# Substitutions in a nanobody against COP9 signalosome subunit 9

The nanobody covers a patch of helices and loops on Saccharomyces COP9 signalosome complex subunit 9, where hydrophobic side chains mix with polar and positively charged ones.

Target: MREETIRALEEPHKYHYKAEWLESKDLDERQLFEIFAFGNIKDVPEDTTLTSSMRSKLEKLTLITLSETYNELTYENIRKQCQIEDNSIIENHLIQLQDIFKVEIDSVNLSIIFLKRLDCRDVYCNERELVVIENPRVTKECLVNNLRKWKIKLKQDILDQSK

Starting nanobody: QVQLQESGGGLVQAGDSLRLSCTTSGSTSRIKLIGWFRQAPGEEREFGASITDDDLINYADSVKGRFTISRDNAKNTVYLQMNSLKAEDTAVYYCAAGLNMYQIGLEFQEYWGQGTQVTVSS

Predicted complex (target, then binder):
Amino acid sequence: MREETIRALEEPHKYHYKAEWLESKDLDERQLFEIFAFGNIKDVPEDTTLTSSMRSKLEKLTLITLSETYNELTYENIRKQCQIEDNSIIENHLIQLQDIFKVEIDSVNLSIIFLKRLDCRDVYCNERELVVIENPRVTKECLVNNLRKWKIKLKQDILDQSK
Amino acid sequence: QVQLQESGGGLVQAGDSLRLSCTTSGSTSRIKLIGWFRQAPGEEREFGASITDDDLINYADSVKGRFTISRDNAKNTVYLQMNSLKAEDTAVYYCAAGLNMYQIGLEFQEYWGQGTQVTVSS
């Protein structure tokens, strides 16, 4: 695996990997970019070795996915879903993810409440066949946005012809 | 092939409680999520609550605090406990099963039950 690929997968505060996935020519690198773009820690194949920094990144990416679906999660939920043993690691990840979402800690229920989302994960829109991820998250927003872009392009083409 | 069977619907008074059950059978190993959806007369079907195979739970705002979803794996059954029922809770309640724990919308669910009627009189 190229050093450039390792650097990208480890880069602090980088949470979007769709461009790298689309541009990758090597199958093994493409599979990693697919997982980091659209997948979570549990999607890593058993024969795949991650550096500790890559694993930490994927734990954070998994937290972002969870925040997009669930308004509140217990520390136990997060430990299981992100495969993290220590609540202090979860809290360090939440601090690093302040540019993605805002949270409140409920000390009584030992839970994290997601208050505001500033960014989200990459959206899969069938740009390329998936190799690792079997049941990708599919969003209606992607389909609507593609139809809206097509509608705008059609309107512009009609306007250009009238000139 | 997966089958879902709802039960426990009926006619109740406002303020009462009711417990719905959804029993799954068939080839269930790929199921990651069971959800309850409801359809009031003249309305579109809407999300109520969901639970994953890891016990991650989500509720619609309209039922949060009043409804509780739970699971009994030994019986392959998901329950919806509905407390403090209101007339606007009157609907056909459907359970559904999905293959992706991160997609709770009705359009993403693979398998559906036939529904059970809940009627709340005021």

Every structure and binding effect here is computed by structure prediction, with nothing measured. Numbering runs sequentially along each chain and follows no antibody scheme.

Initially, CDR2 meets target Lys42, Thr69, Tyr70, Asn77 and Gln81, while CDR3 spans from target Thr65 and Leu66 to the Asn135–Lys140 stretch. Each variant is compared with the working design, the best so far.

## L56S and M101I

L56S with M101I is computed to be strongly unfavorable. Binder Leu56 originally rests against target Tyr70, Asn77 and Gln81, and the backbone of binder Met101 hydrogen-bonds to Tyr70. The variant has no reliable pose. Serine may leave too little packing surface, or branched isoleucine may distort CDR3.

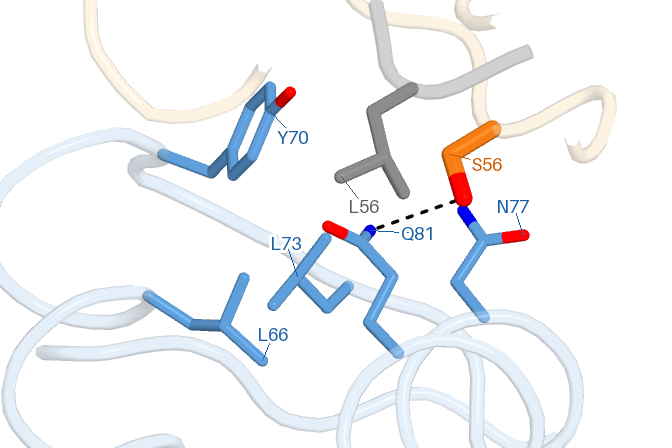
L56S near target Tyr70, Asn77 and Gln81, with the old side chain gray, the new one orange and target residues blue. In every panel, a dashed line is a polar contact in that particular model; some don't hold up in repeat predictions, and the text doesn't count them.

## D54F, L56V and F108L

Combining D54F, L56V and F108L is predicted to be very unfavorable. Phenylalanine cannot keep the salt bridge from binder Asp54 to target Lys42, valine shortens binder Leu56, and leucine replaces the ring lying against target Val138. Without a dependable complex, these possible costs cannot be separated.

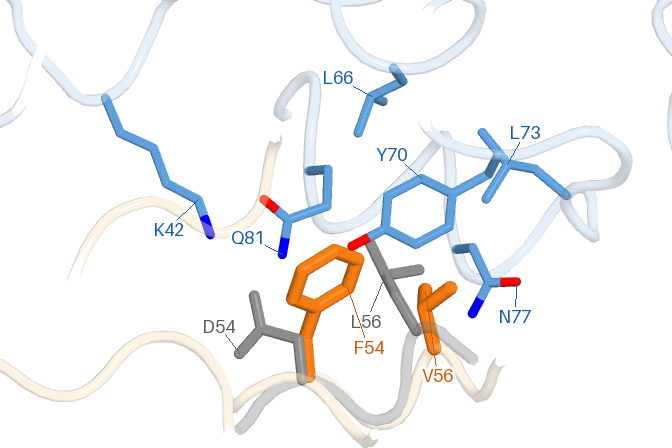
L56V and D54F with target Lys42, Tyr70 and Gln81.

## Y102I and Q103Y

The computed effect of Y102I plus Q103Y is sharply unfavorable. In CDR3, Tyr102 nestles among target Asn40, Thr65, Leu66 and Arg137, while Gln103 hydrogen-bonds to the target's Val138 backbone. Docking becomes uncertain, perhaps through loss of the broad ring, the amide or both.

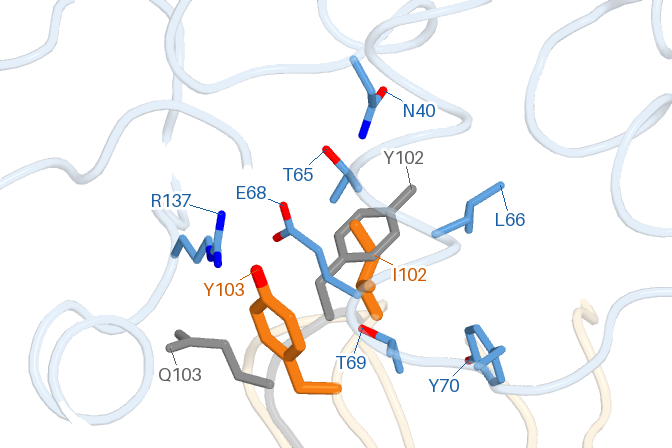
Y102I and Q103Y among target Thr65, Leu66 and Arg137.

## D55Y and N58I

D55Y and N58I in CDR2 come out as strongly unfavorable. Binder Asp55 has no lasting contact, whereas Asn58 touches target Tyr70 and hydrogen-bonds to the Thr69 backbone. Bulkier replacements might crowd the loop, but no trustworthy pose shows this.

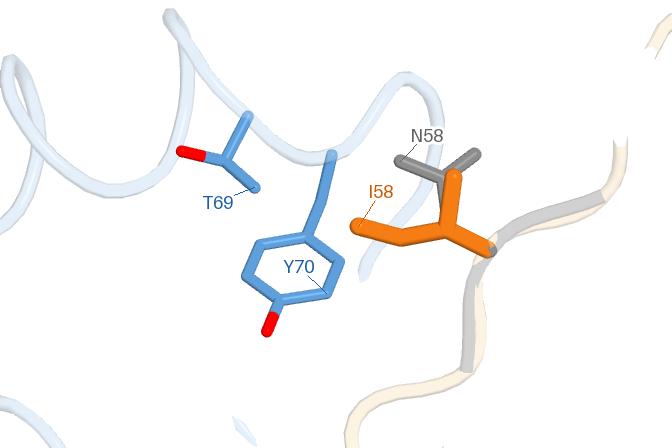
N58I overlaid on the earlier pose, beside target Thr69 and Tyr70.

## L99F and N100P

The pair L99F and N100P is computed to be highly unfavorable. Binder Leu99 grazes target Asn135, whose backbone hydrogen-bonds with binder Asn100. The variant cannot be placed confidently. Proline's restricted backbone or the larger neighboring ring could reshape CDR3.

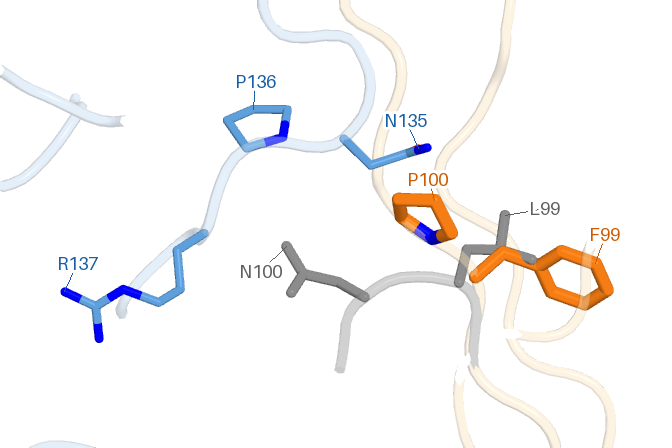
N100P and L99F laid onto the earlier pose near target Asn135, Pro136 and Arg137.

## L56F and Y102L

With L56F and Y102L, the prediction is markedly unfavorable. A ring replaces the leucine beside target Tyr70, while the ring against target Thr65 and Leu66 disappears, and no convincing pose remains. Both replacements are hydrophobic, which suggests that shape matters at one site at least.

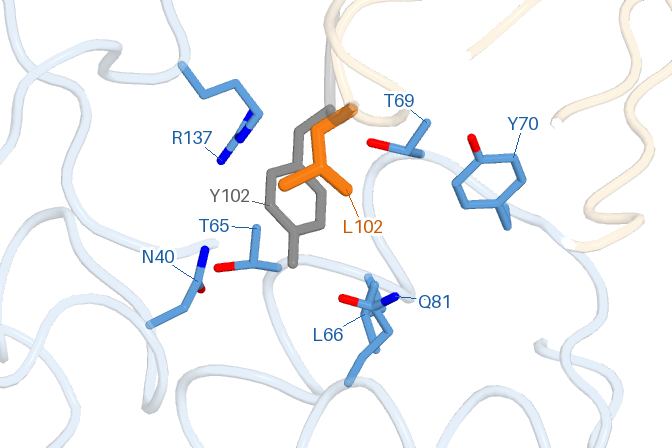
Y102L with target Asn40, Thr65, Leu66 and Arg137.

## N100S and E110D

N100S with E110D is computed to be about neutral and is not kept. Binder Ser100 loses the hydrogen bond and only brushes target Asn135, while binder Met101 gains contact with target Gln81. Neither acid at position 110 engages the target steadily. The Asn100 hydrogen bond therefore looks dispensable.

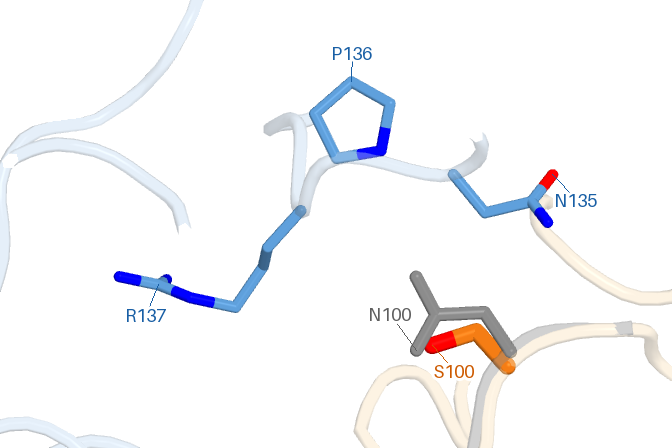
N100S beside target Asn135, Pro136 and Arg137.

## R30F and F108Y

R30F and F108Y leave the prediction essentially unchanged, so the starting sequence remains the working design. In CDR1, Phe30 loses arginine's faint contact with target Asn135. Binder Tyr108 keeps target Val138, adds Leu143 and hydrogen-bonds to the Lys140 backbone, yet these extra contacts bring no net gain.

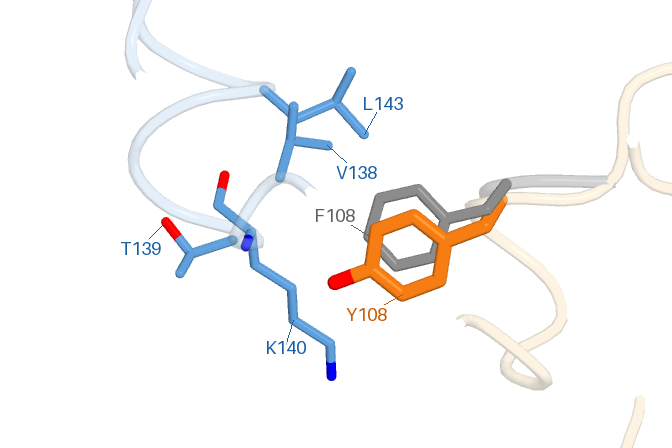
F108Y with target Val138, Lys140 and Leu143.

## N100I, Y102K and F108I

Together, N100I, Y102K and F108I are computed to be very unfavorable. They alter the CDR3 side chains facing target Asn135, Leu66 and Val138, and the binding mode becomes unclear. One plausible cost is trading an aromatic ring for a positive charge near target Arg137.

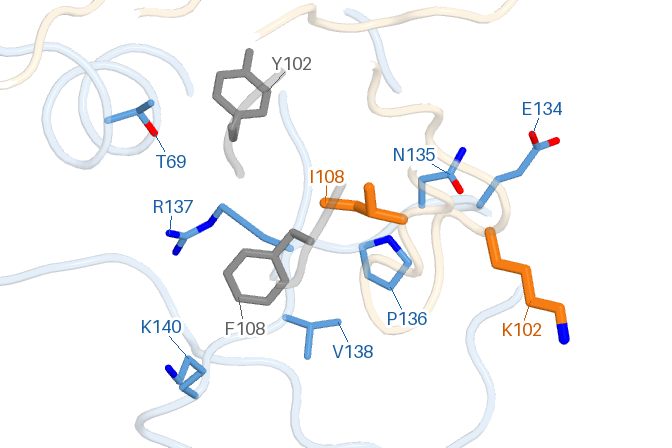
Y102K and F108I superimposed on the earlier pose, with target Thr69, Arg137 and Val138.

## D55N, N58A and L99G

D55N, N58A and L99G are computed to be favorable, and all three enter the working design. Binder Asn55 gains a backbone hydrogen bond to target Asn77. Binder Ala58 gives up the bond to target Thr69 but stays against Tyr70. Binder Gly99 still skims target Asn135, against which binder Asn100 now packs. Smaller side chains may let both loops settle, although no single substitution can be credited.

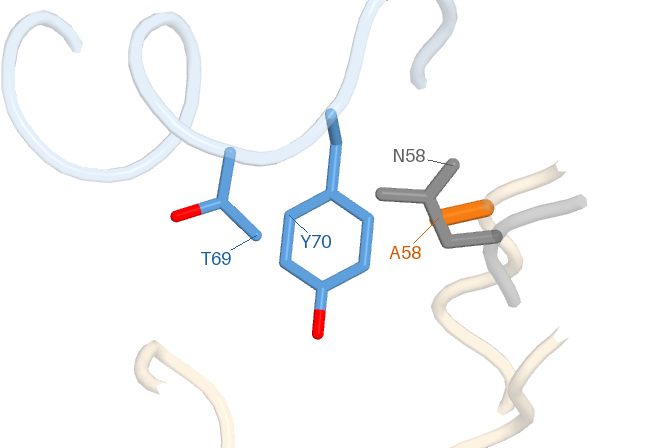
N58A next to target Thr69 and Tyr70.

## L33F, T52S and F108L

The modelled effect of L33F, T52S and F108L is roughly neutral, and they are not carried forward. CDR1 position 33 loses its light touch on target Tyr70, while CDR2 position 52 keeps one. Binder Leu108 retains target Val138 but loses Leu143. Elsewhere, binder Gln103 gains packing with Val138 and binder Asn100 loses its hydrogen bond. A ring at 108 seems optional.

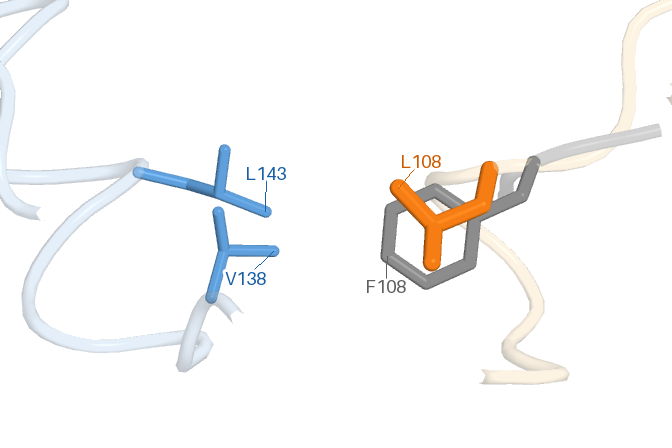
F108L beside target Val138 and Leu143.

## I57L and Y102R

I57L plus Y102R is predicted to be heavily unfavorable. Binder Ile57 makes only glancing contact with target Tyr70 and Glu72, whereas binder Tyr102 sits on target Thr65 and Leu66. No reliable pose emerges. Arginine's charge on that partly hydrophobic patch is the likelier cause, though it is not tested alone.

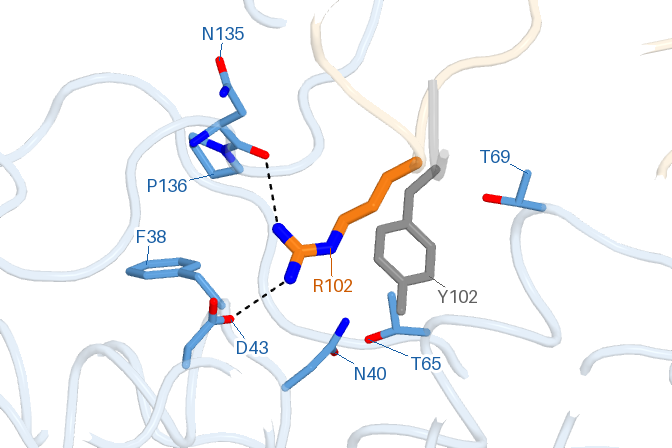
Y102R with target Asn40, Asp43, Thr65 and Thr69.

## D54E and Y102F

For D54E with Y102F, the computed result is favorable, and both join the working design. Binder Glu54 keeps the salt bridge to target Lys42 and the hydrogen bond to Gln81, but drops the contacts with target Lys80 that Asp54 had acquired. Binder Phe102 holds target Thr65 and Leu66, keeps its backbone bond to Thr69 and adds Arg137. Preserving the acid and the ring probably explains the tolerance, but the contacts do not clearly explain the gain.

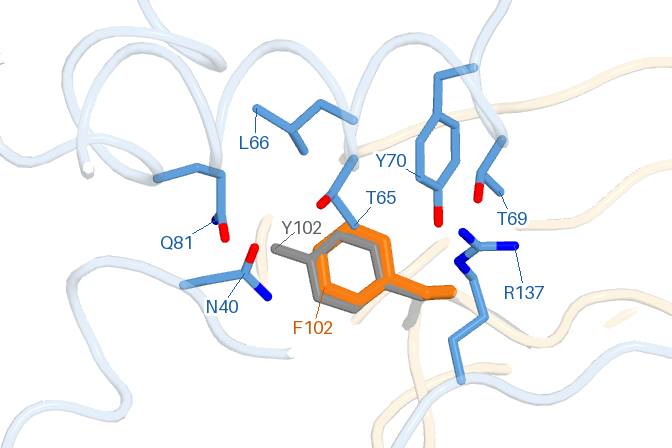
Y102F among target Thr65, Leu66, Thr69 and Arg137.

## F102Y and F108L

The reversal F102Y, paired with F108L, is computed to be favorable and becomes the working design. Binder Tyr102 touches target Asn40 in place of Arg137, and binder Leu108 only grazes target Val138. Binder Gln103 shifts its packing from Arg137 to Val138, and binder Glu107 meets target Leu143. The binder's Asn100 hydrogen bond and Met101 contact with target Gln81 disappear. CDR3 may be seated better overall, but the two substitutions are not separated.

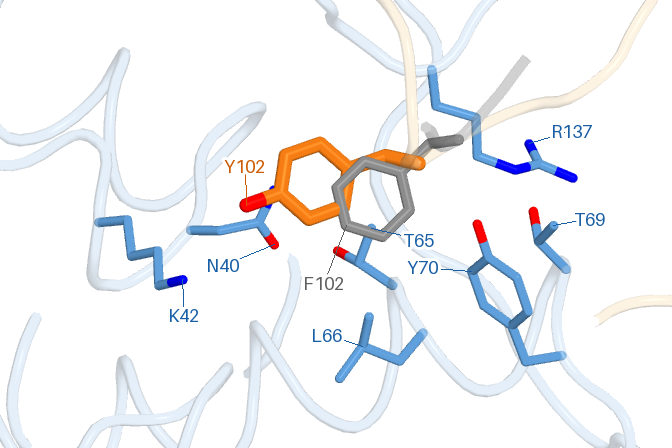
F102Y with target Asn40, Thr65 and Leu66.

## A58K and N100Y

A58K and N100Y come out as strongly unfavorable. Binder Lys58 lies against target Thr69 instead of Tyr70, while binder Tyr100 still meets target Asn135 and binder Gln103 regains target Arg137. These modest shifts do not account for so large a drop, though added bulk or charge might.

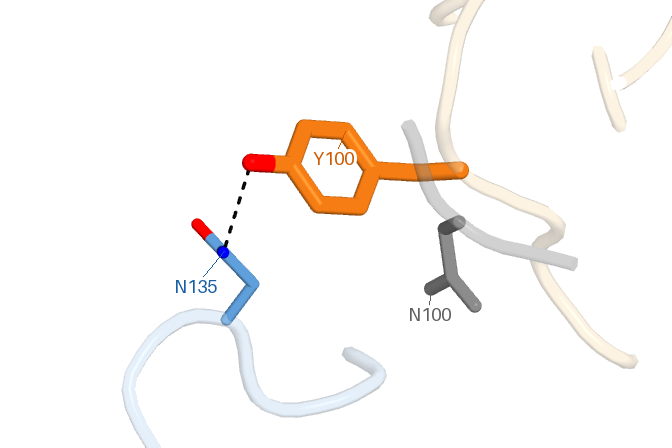
N100Y beside target Asn135.

## L56P, A58L and Y102P

The set L56P, A58L and Y102P is computed to be severely unfavorable. It changes both CDR2 side chains packed against target Tyr70 and removes the ring from target Thr65 and Leu66, leaving no credible pose. Proline also lacks an amide hydrogen, which could disrupt the backbone bond from binder position 102 to target Thr69.

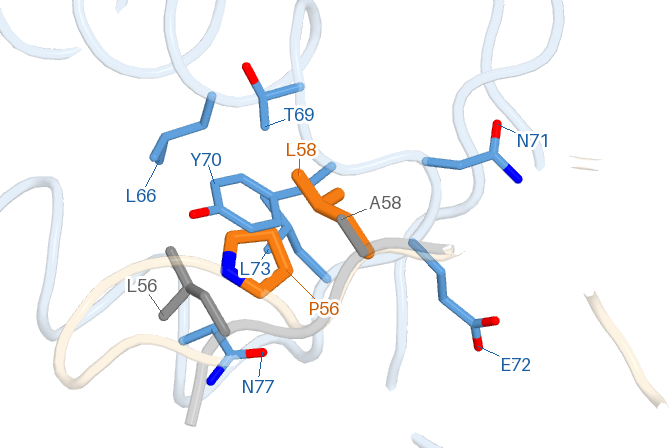
L56P and A58L placed on the earlier pose, with target Tyr70, Leu73 and Asn77.

## The final design and what the target wants

The best design comes from the F102Y and F108L variant and differs from the start by D54E, D55N, N58A, L99G and F108L. Its interface is confidently modelled, and its predicted binding is far more favorable than that of the starting nanobody.

Final nanobody: QVQLQESGGGLVQAGDSLRLSCTTSGSTSRIKLIGWFRQAPGEEREFGASITDENLIAYADSVKGRFTISRDNAKNTVYLQMNSLKAEDTAVYYCAAGGNMYQIGLELQEYWGQGTQVTVSS

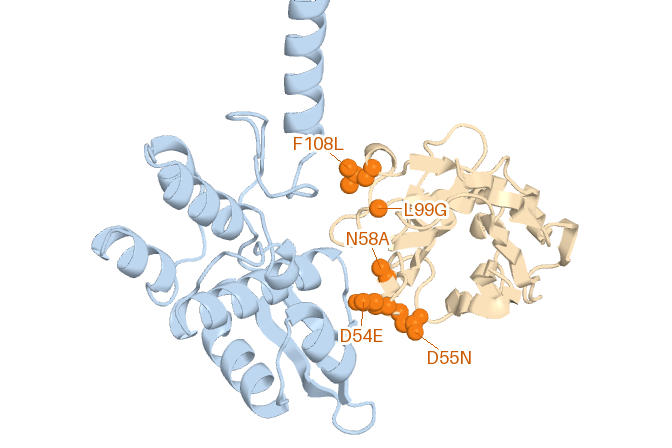
The final complex, with the target pale blue, the binder pale orange and side chains that differ from the start as orange spheres.

In CDR2, the predictions favor an acid at 54 facing target Lys42 and Gln81, leucine at 56 against target Tyr70, Leu73, Asn77 and Gln81, and a small residue at 58 beside Tyr70. In CDR3, they favor tyrosine or phenylalanine at 102 over target Thr65 and Leu66. Hydrogen bonds from the backbone of 101 and 102 to target Tyr70 and Thr69, and from binder Gln103 to the target's Val138 backbone, flank that ring. Binder position 108 is more permissive, accepting phenylalanine, tyrosine or leucine.

The predictions disfavor variants that replace Leu56, put a nonaromatic residue at 102, place bulky side chains at 58 or 100, or introduce proline into these loops. Each of those substitutions comes with others, so these preferences are inferred from the overall pattern.